# A nanobody against a WYL domain-containing protein

## The starting design

The target was a WYL domain-containing protein from Bacteroidales, possibly a single domain of it, and the binder was a 115-residue nanobody. All structures and outcomes here are computed predictions, and none has been confirmed by experiment.

Target sequence: MYINKLTASERIVIRANEDHKHYLKSLPLHHSQRLIEDYGEYADFELYLSPTYDFIMKLHHIGAMIEVISPASLRKEMKGWISDIYELYKND

Starting nanobody: QVQLVESGGGLVQAGGSLRLSCAASGFSSSARISYWYRQAPGKEREWVAAIIYFGGSTEYADSVKGRFTISRDNAKNTVYLQMNSLKPEDTAVYYCYVEGVRGYWGQGTQVTVSA

Folding the sequences together gives this model.
Amino acid sequence: MYINKLTASERIVIRANEDHKHYLKSLPLHHSQRLIEDYGEYADFELYLSPTYDFIMKLHHIGAMIEVISPASLRKEMKGWISDIYELYKND
Amino acid sequence: QVQLVESGGGLVQAGGSLRLSCAASGFSSSARISYWYRQAPGKEREWVAAIIYFGGSTEYADSVKGRFTISRDNAKNTVYLQMNSLKPEDTAVYYCYVEGVRGYWGQGTQVTVSA
């Protein structure tokens, strides 16, 4: 059964480091992706979508080359996943 | 430390209903997939249902479609399995399995459906 995903699309702002910004310009993460501004050392992009499990995992795959700037709820979820990974190793 | 606590199992007559719960603690992220599995005596463990956090997609084994519903309560970090129109062949130990950064199993809760 297809569940209608009418949870409202959110404005997501991500910051890509100097190297990864070029990949995002060439291969957007989502068709809604738009460049907000390129500051040289990093660039900020906006996207409009409702974050799915797959989208969140894609962001984690990119790793530290990007940072979720907003919304705060997505930043919190990114931090939570990283914290859960840290717990696996913390006693080393 | 991640913990999964199942509850809600018991003895019920055929045609009855039960609601299983799996309360999760120790996760910092909500990004996970929760599953229900079951194992009848002498049989291999089989998948029953899944729910993906974020997006809310659900999937069911053919043997339970239309009778069982998986759902979640984000505030309680709890996943439910509503089991309706129960049959004797639904008798099994039901296990919660949650896949976050890694997978975790609950200890299981017994469901017995009498004829």

Residues are numbered sequentially along each chain, not by an antibody scheme.

The nanobody sat against a mostly helical surface. In CDR1, S28, S29 and S30 lay along target E77, G80, W81 and D84, hydrogen bonding to the two acids, while A31 and I33 met target Y53. In CDR2, I52 also touched target Y53, and F54 rested against target T52, I56 and E77. In CDR3, V101 contacted target W81, D84, I85 and L88, with R102 beside it on L88.

## CDR1 and CDR2 along the target's helices

Round 1 made the binder changes G26D and S29G in CDR1, and predicted affinity decreased sharply. The variant could not be placed reliably on the target. S29 had hydrogen bonded to target E77 and lain against G80 and W81, and glycine has no side chain for either job. D26 also put an acid where glycine had grazed target D84, so either change could have been responsible.

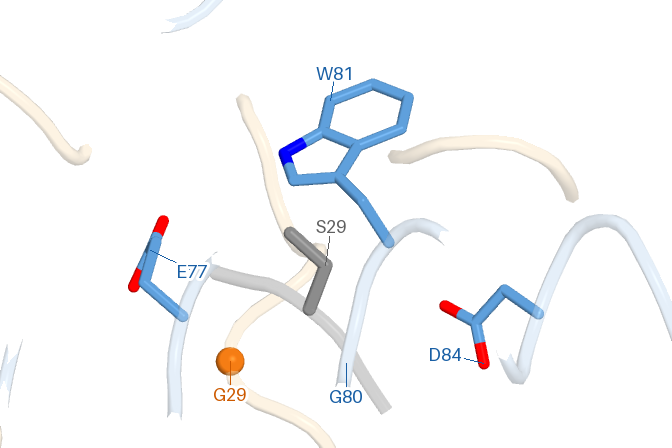
S29G near target E77, G80, W81 and D84, with the old side chain in gray, the new one in orange and target residues in blue. Here and below, any dashes link polar atoms that lie close in one sampled model; some don't hold up in repeat predictions, and the text doesn't count them.

Round 2 combined F54Q in CDR2 with G100S in CDR3, and the modelled interface improved. Q54 gave up the phenylalanine's contacts with target T52, I56 and E77 for one with L6, and binder I52 lost touch with target Y53. S100 only brushed target W81 and D84. The contacts did not explain the gain, but both changes entered the running best.

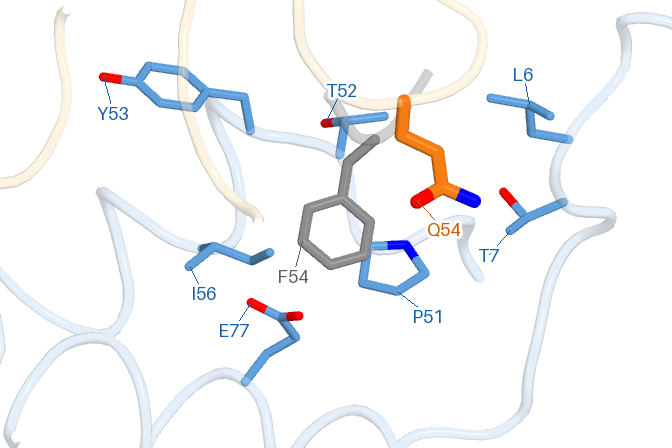
F54Q with target L6, T52, Y53, I56 and E77.

In round 3, F27M and R32M in CDR1 were strongly disfavored by the calculation. No dependable binding position emerged. F27 had only skimmed target D84, and R32 target Y53, so their importance may have lain in shaping the loop.

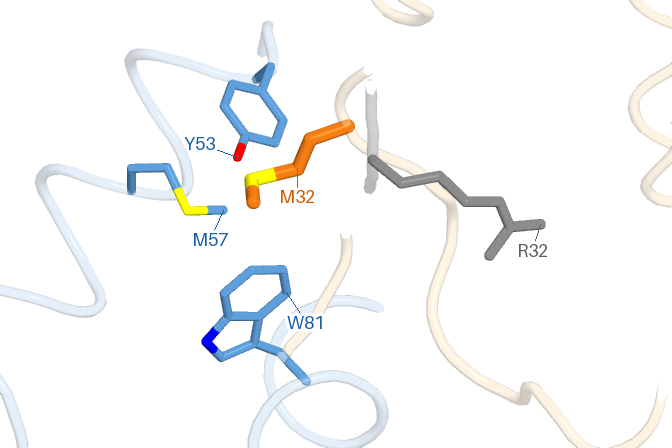
R32M, overlaid on the earlier pose, near target Y53, M57 and W81.

Round 4 paired S28N in CDR1 with Q54Y in CDR2, which was expected to enhance affinity. N28 kept the serine's contact with target G80 and its backbone hydrogen bond to D84, while the longer amide reached S83 and added a hydrogen bond to D84. Y54 left target L6 to lie against T52, Y53 and I56 and hydrogen bond to E77. Binder A31 gained a backbone bond to E77 as S30 lost its side-chain bond there. Both changes plausibly helped, and both were kept.

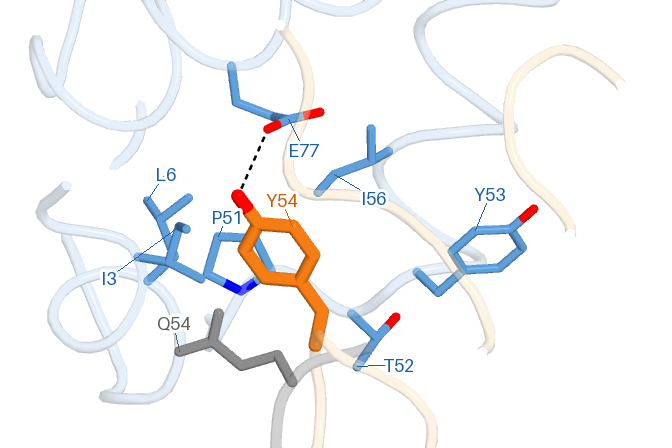
Q54Y among target L6, T52, Y53, I56 and E77.

## The residues around target E77

Round 5 tested S30D alone in CDR1, and predicted affinity increased. The backbone hydrogen bond to target E77 persisted, but the aspartate brought a negative charge close to that glutamate, which would ordinarily be unfavorable. The contacts offered no explanation, though an effect on loop shape was possible. D30 joined the running best.

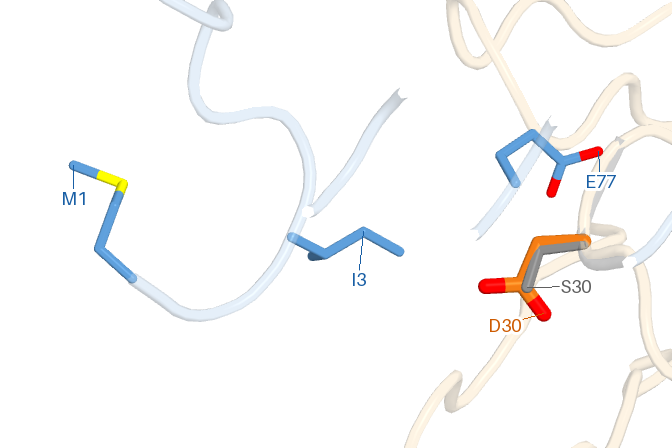
S30D near target M1, I3 and E77.

Round 6 introduced S29R and A31S in CDR1 and S100K in CDR3, and the modelled interface deteriorated severely. The complex had no trustworthy arrangement. S29 and A31 had both sat against target W81 and bonded to E77, and S100 had been at the edge of W81 and D84. Arginine and lysine might seem good partners for those acids, but their bulk may not have fitted.

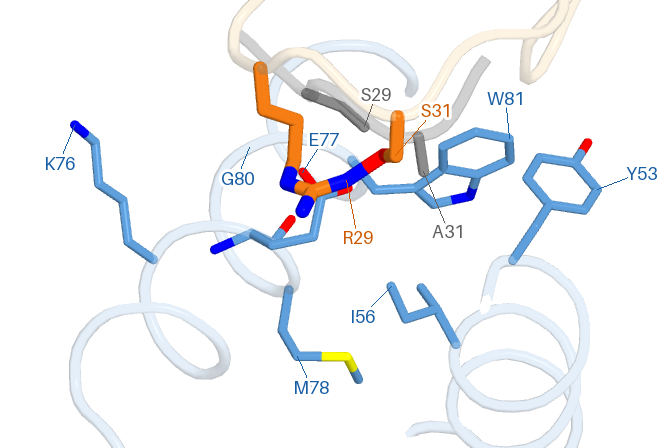
S29R and A31S, overlaid on the earlier pose, with target Y53, E77, G80 and W81.

Round 7, with D30S in CDR1 and I52Y in CDR2, was predicted to be deleterious. S30 kept the backbone bond to target E77 and removed the like-charge pairing. Y52 lay against target Y53, as I52 did in the running best, but binder Y54 lost its own contact with that residue. Undoing round 5 probably cost something, and the larger ring at 52 may have added to the loss.

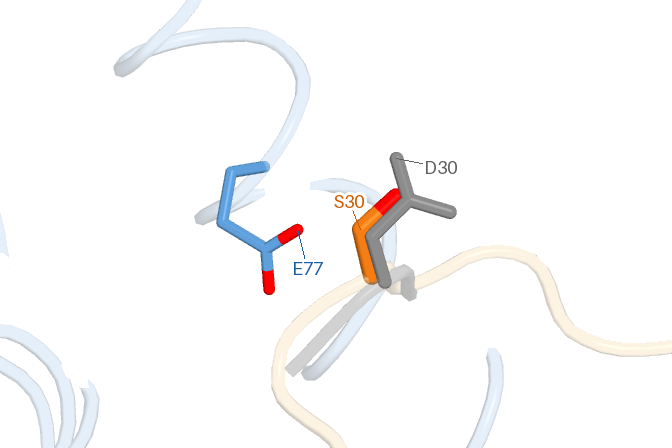
D30S beside target E77.

## Position 54 and its CDR1 neighbors

Round 8 brought together A31S and Y54F, and predicted affinity decreased steeply. S31 retained the alanine's contacts with target Y53 and W81 and added a hydrogen bond to E77. F54, lacking the hydroxyl, lost its bond to E77 and its contacts with target T52 and Y53, keeping only those with I56 and E77. The new bond evidently did not compensate, although the changes could not be judged separately.

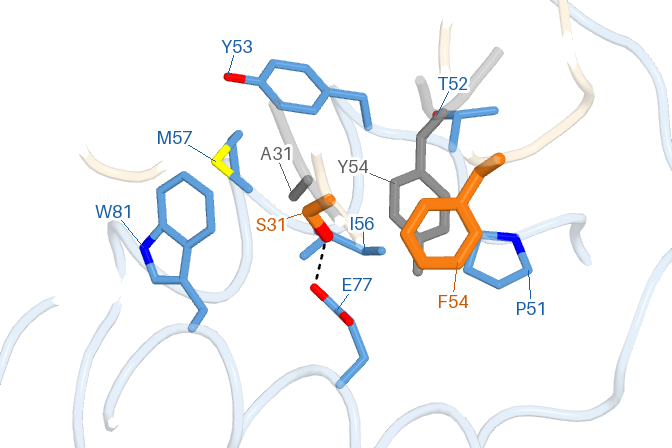
Y54F and A31S with target T52, Y53, I56, E77 and W81.

In round 9, S29G and Y54K were expected to reduce affinity. G29 kept only its backbone bond to target D84, losing the contacts with E77, G80 and W81. K54 formed no salt bridge with target E77 and merely grazed P51. Both positions had thus let go of E77, a likely reason for the decline.

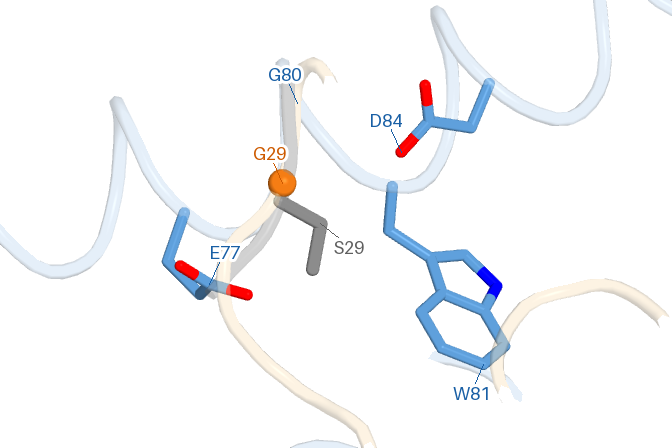
S29G with target E77, G80, W81 and D84.

Round 10 made the single change Y54W, which the calculation disfavored. Tryptophan still leaned on target I56 and E77 but, like phenylalanine, lacked the hydrogen bond to E77 and the contacts with target T52 and Y53. In this pose, a larger ring apparently could not replace the tyrosine's shape and hydroxyl.

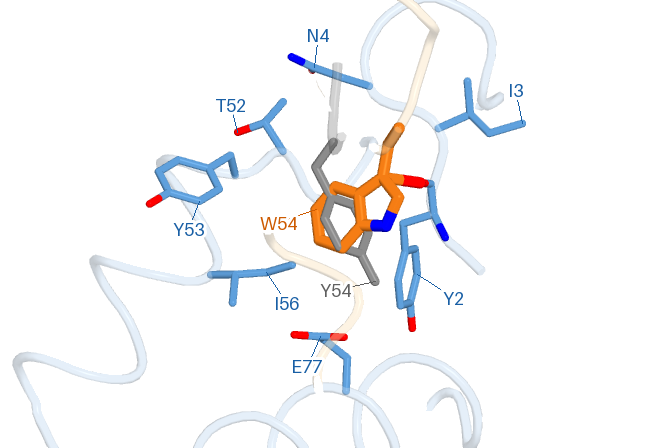
Y54W near target T52, Y53, I56 and E77.

## CDR1 and CDR3 along the E77–L88 helix

With D30T and S100F in round 11, the modelled interface deteriorated greatly. The binder's position became uncertain. Threonine removed the aspartate gained in round 5, and phenylalanine put a large ring where serine had scarcely met target W81 and D84. Either could have unsettled its loop.

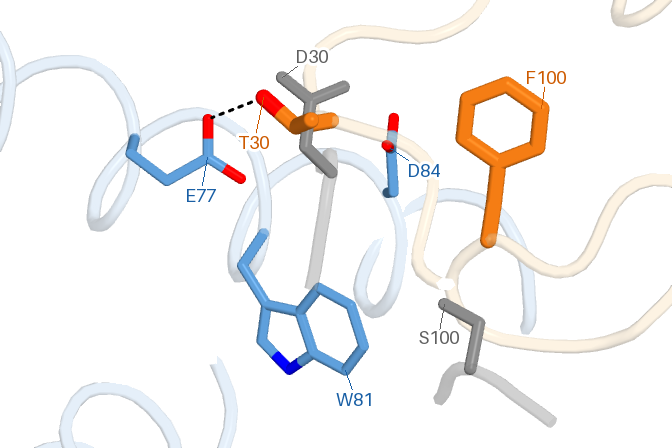
D30T and S100F with target E77, W81 and D84.

Round 12 changed all three loops through S29M, Y54N and V101S, and was predicted to be highly deleterious. No reliable complex was obtained. The changes removed the two hydroxyls that had bonded to target E77, along with the valine that had covered target W81, I85 and L88. A small polar serine would be expected to suit that hydrophobic patch poorly, but its share of the loss was unknown.

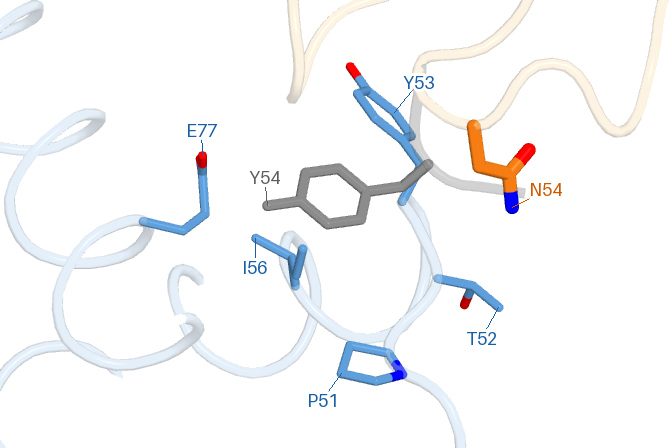
Y54N, overlaid on the earlier pose, near target T52, Y53, I56 and E77.

Round 13 tried D30R alone, and predicted affinity decreased drastically. Replacing an acid next to target E77 with a base might have produced a salt bridge, yet the binder no longer had a well-defined position. Since aspartate had also outperformed serine, simple charge pairing with E77 did not seem to govern this site.

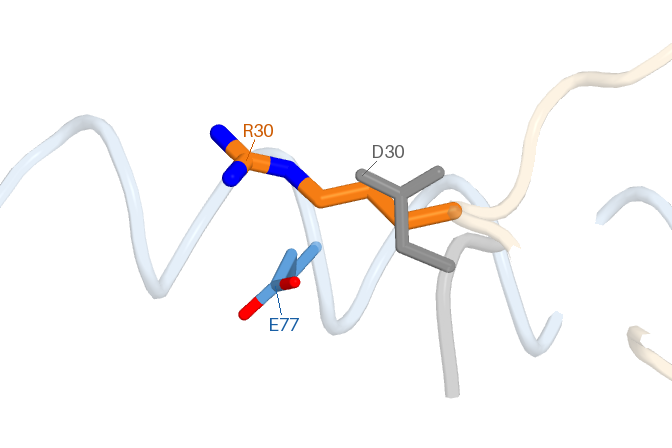
D30R beside target E77.

In round 14, the calculation heavily disfavored F27M in CDR1 with R102Y in CDR3. Again the binder could not be placed with confidence. R102 had rested against target L88, and a rigid ring may not have matched its flexible chain. However, F27M, at the fringe of target D84, had also been part of round 3, so R102Y could not be singled out.

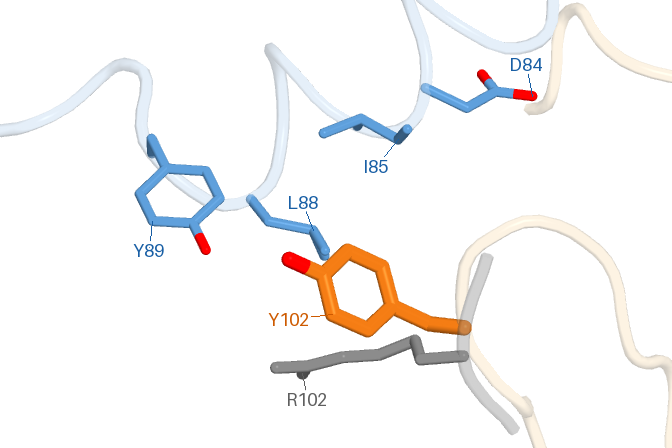
R102Y, overlaid on the earlier pose, near target D84, I85, L88 and Y89.

## CDR2 and the target's loops

Round 15 tested Y54V, which was expected to reduce affinity. The short valine only brushed target P51, giving up the tyrosine's contacts with T52, Y53 and I56 and its bond to E77. It apparently offered neither the reach nor a polar group to replace them.

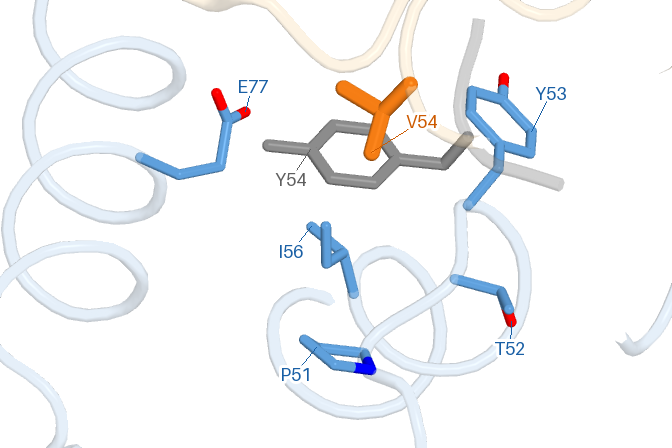
Y54V with target P51, T52, Y53, I56 and E77.

Round 16 applied I52E, Y54Q and G56Y in CDR2, a combination predicted to be beneficial. The pose shifted. E52 kept the contact with target Y53 and added a hydrogen bond to its backbone, which isoleucine's side chain could not make. Q54 left the tyrosine's site to bond with target S50, and Y56 lay against target K5, where glycine had made no lasting contact.

Binder Y53 also gained a hydrogen bond to the backbone of target P51, while binder A31 moved from target Y53 and W81 to I56 and E77. The new hold on the target's loops probably outweighed the loss of Y54, though no change could be credited alone. All three were carried forward.

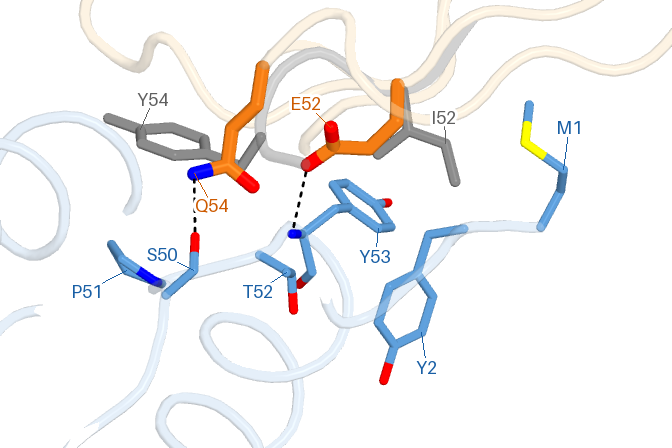
Y54Q and I52E near target S50, P51, T52 and Y53, with the old binder overlaid on the new pose.

Round 17 made F27Y, Y56W and S100D, one in each loop, and the modelled interface deteriorated markedly. No credible pose remained. Y56 had rested on target K5, while F27 had been marginal to target D84, and S100 to target Y53 and W81. Larger rings at 27 and 56, or an acid near an already acidic helix, could each have been responsible.

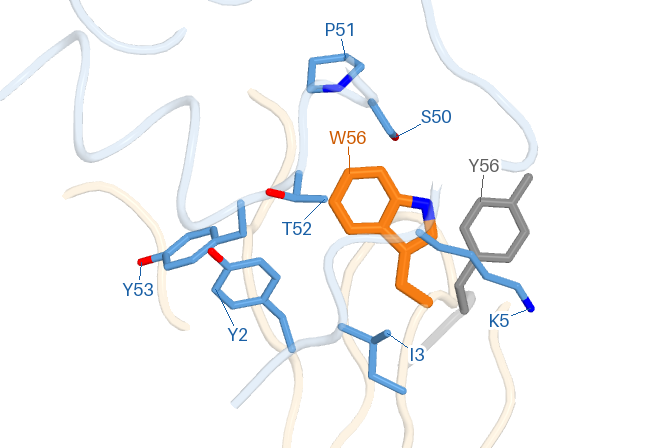
Y56W, overlaid on the earlier pose, near target K5, S50, P51, T52 and Y53.

## What this target wants

The best design came from round 16 and differed from the start by S28N, S30D, I52E, F54Q, G56Y and G100S. Its interface was modelled with confidence, and the calculation favored it far above the start.

Final nanobody: QVQLVESGGGLVQAGGSLRLSCAASGFNSDARISYWYRQAPGKEREWVAAIEYQGYSTEYADSVKGRFTISRDNAKNTVYLQMNSLKPEDTAVYYCYVESVRGYWGQGTQVTVSA

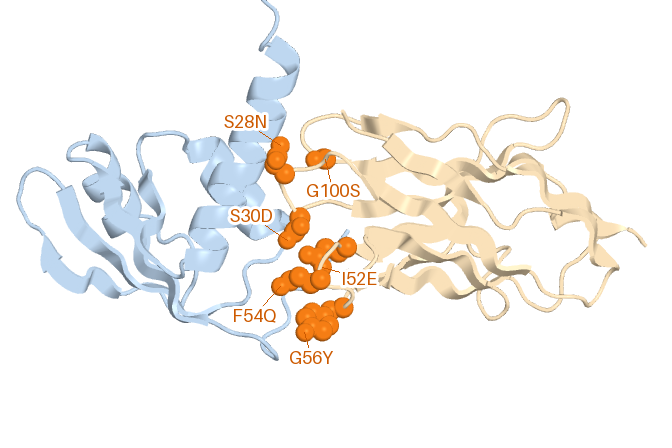
The whole final complex, with the target in pale blue, the binder in pale orange and the side chains that differ from the start as orange spheres.

In CDR1, the predictions favored small or modest side chains that let the loop hydrogen bond to target E77 and D84: asparagine at 28, serine at 29, aspartate at 30 and alanine at 31. D30 was the only gain shown by a single change, and it came despite the neighboring acid.

In CDR2, the preference depended on the setting. With I52 and G56, tyrosine at 54 beat tryptophan and valine, probably by combining close contact with a bond to target E77. The calculation favored E52, Q54 and Y56 together still more, with the polar side chains bonding to target Y53 and S50 and the ring against K5. In CDR3, the favored design kept hydrophobic V101 against target W81 and I85, R102 against L88, and a small serine at 100.

The predictions argued against adding basic residues merely because the target presents acids, most clearly at binder position 30. Every variant that replaced F27, S29 or A31, or put a bulky or charged residue at 100, was also disfavored. Those changes always came with others, so they are cautions rather than firm rules.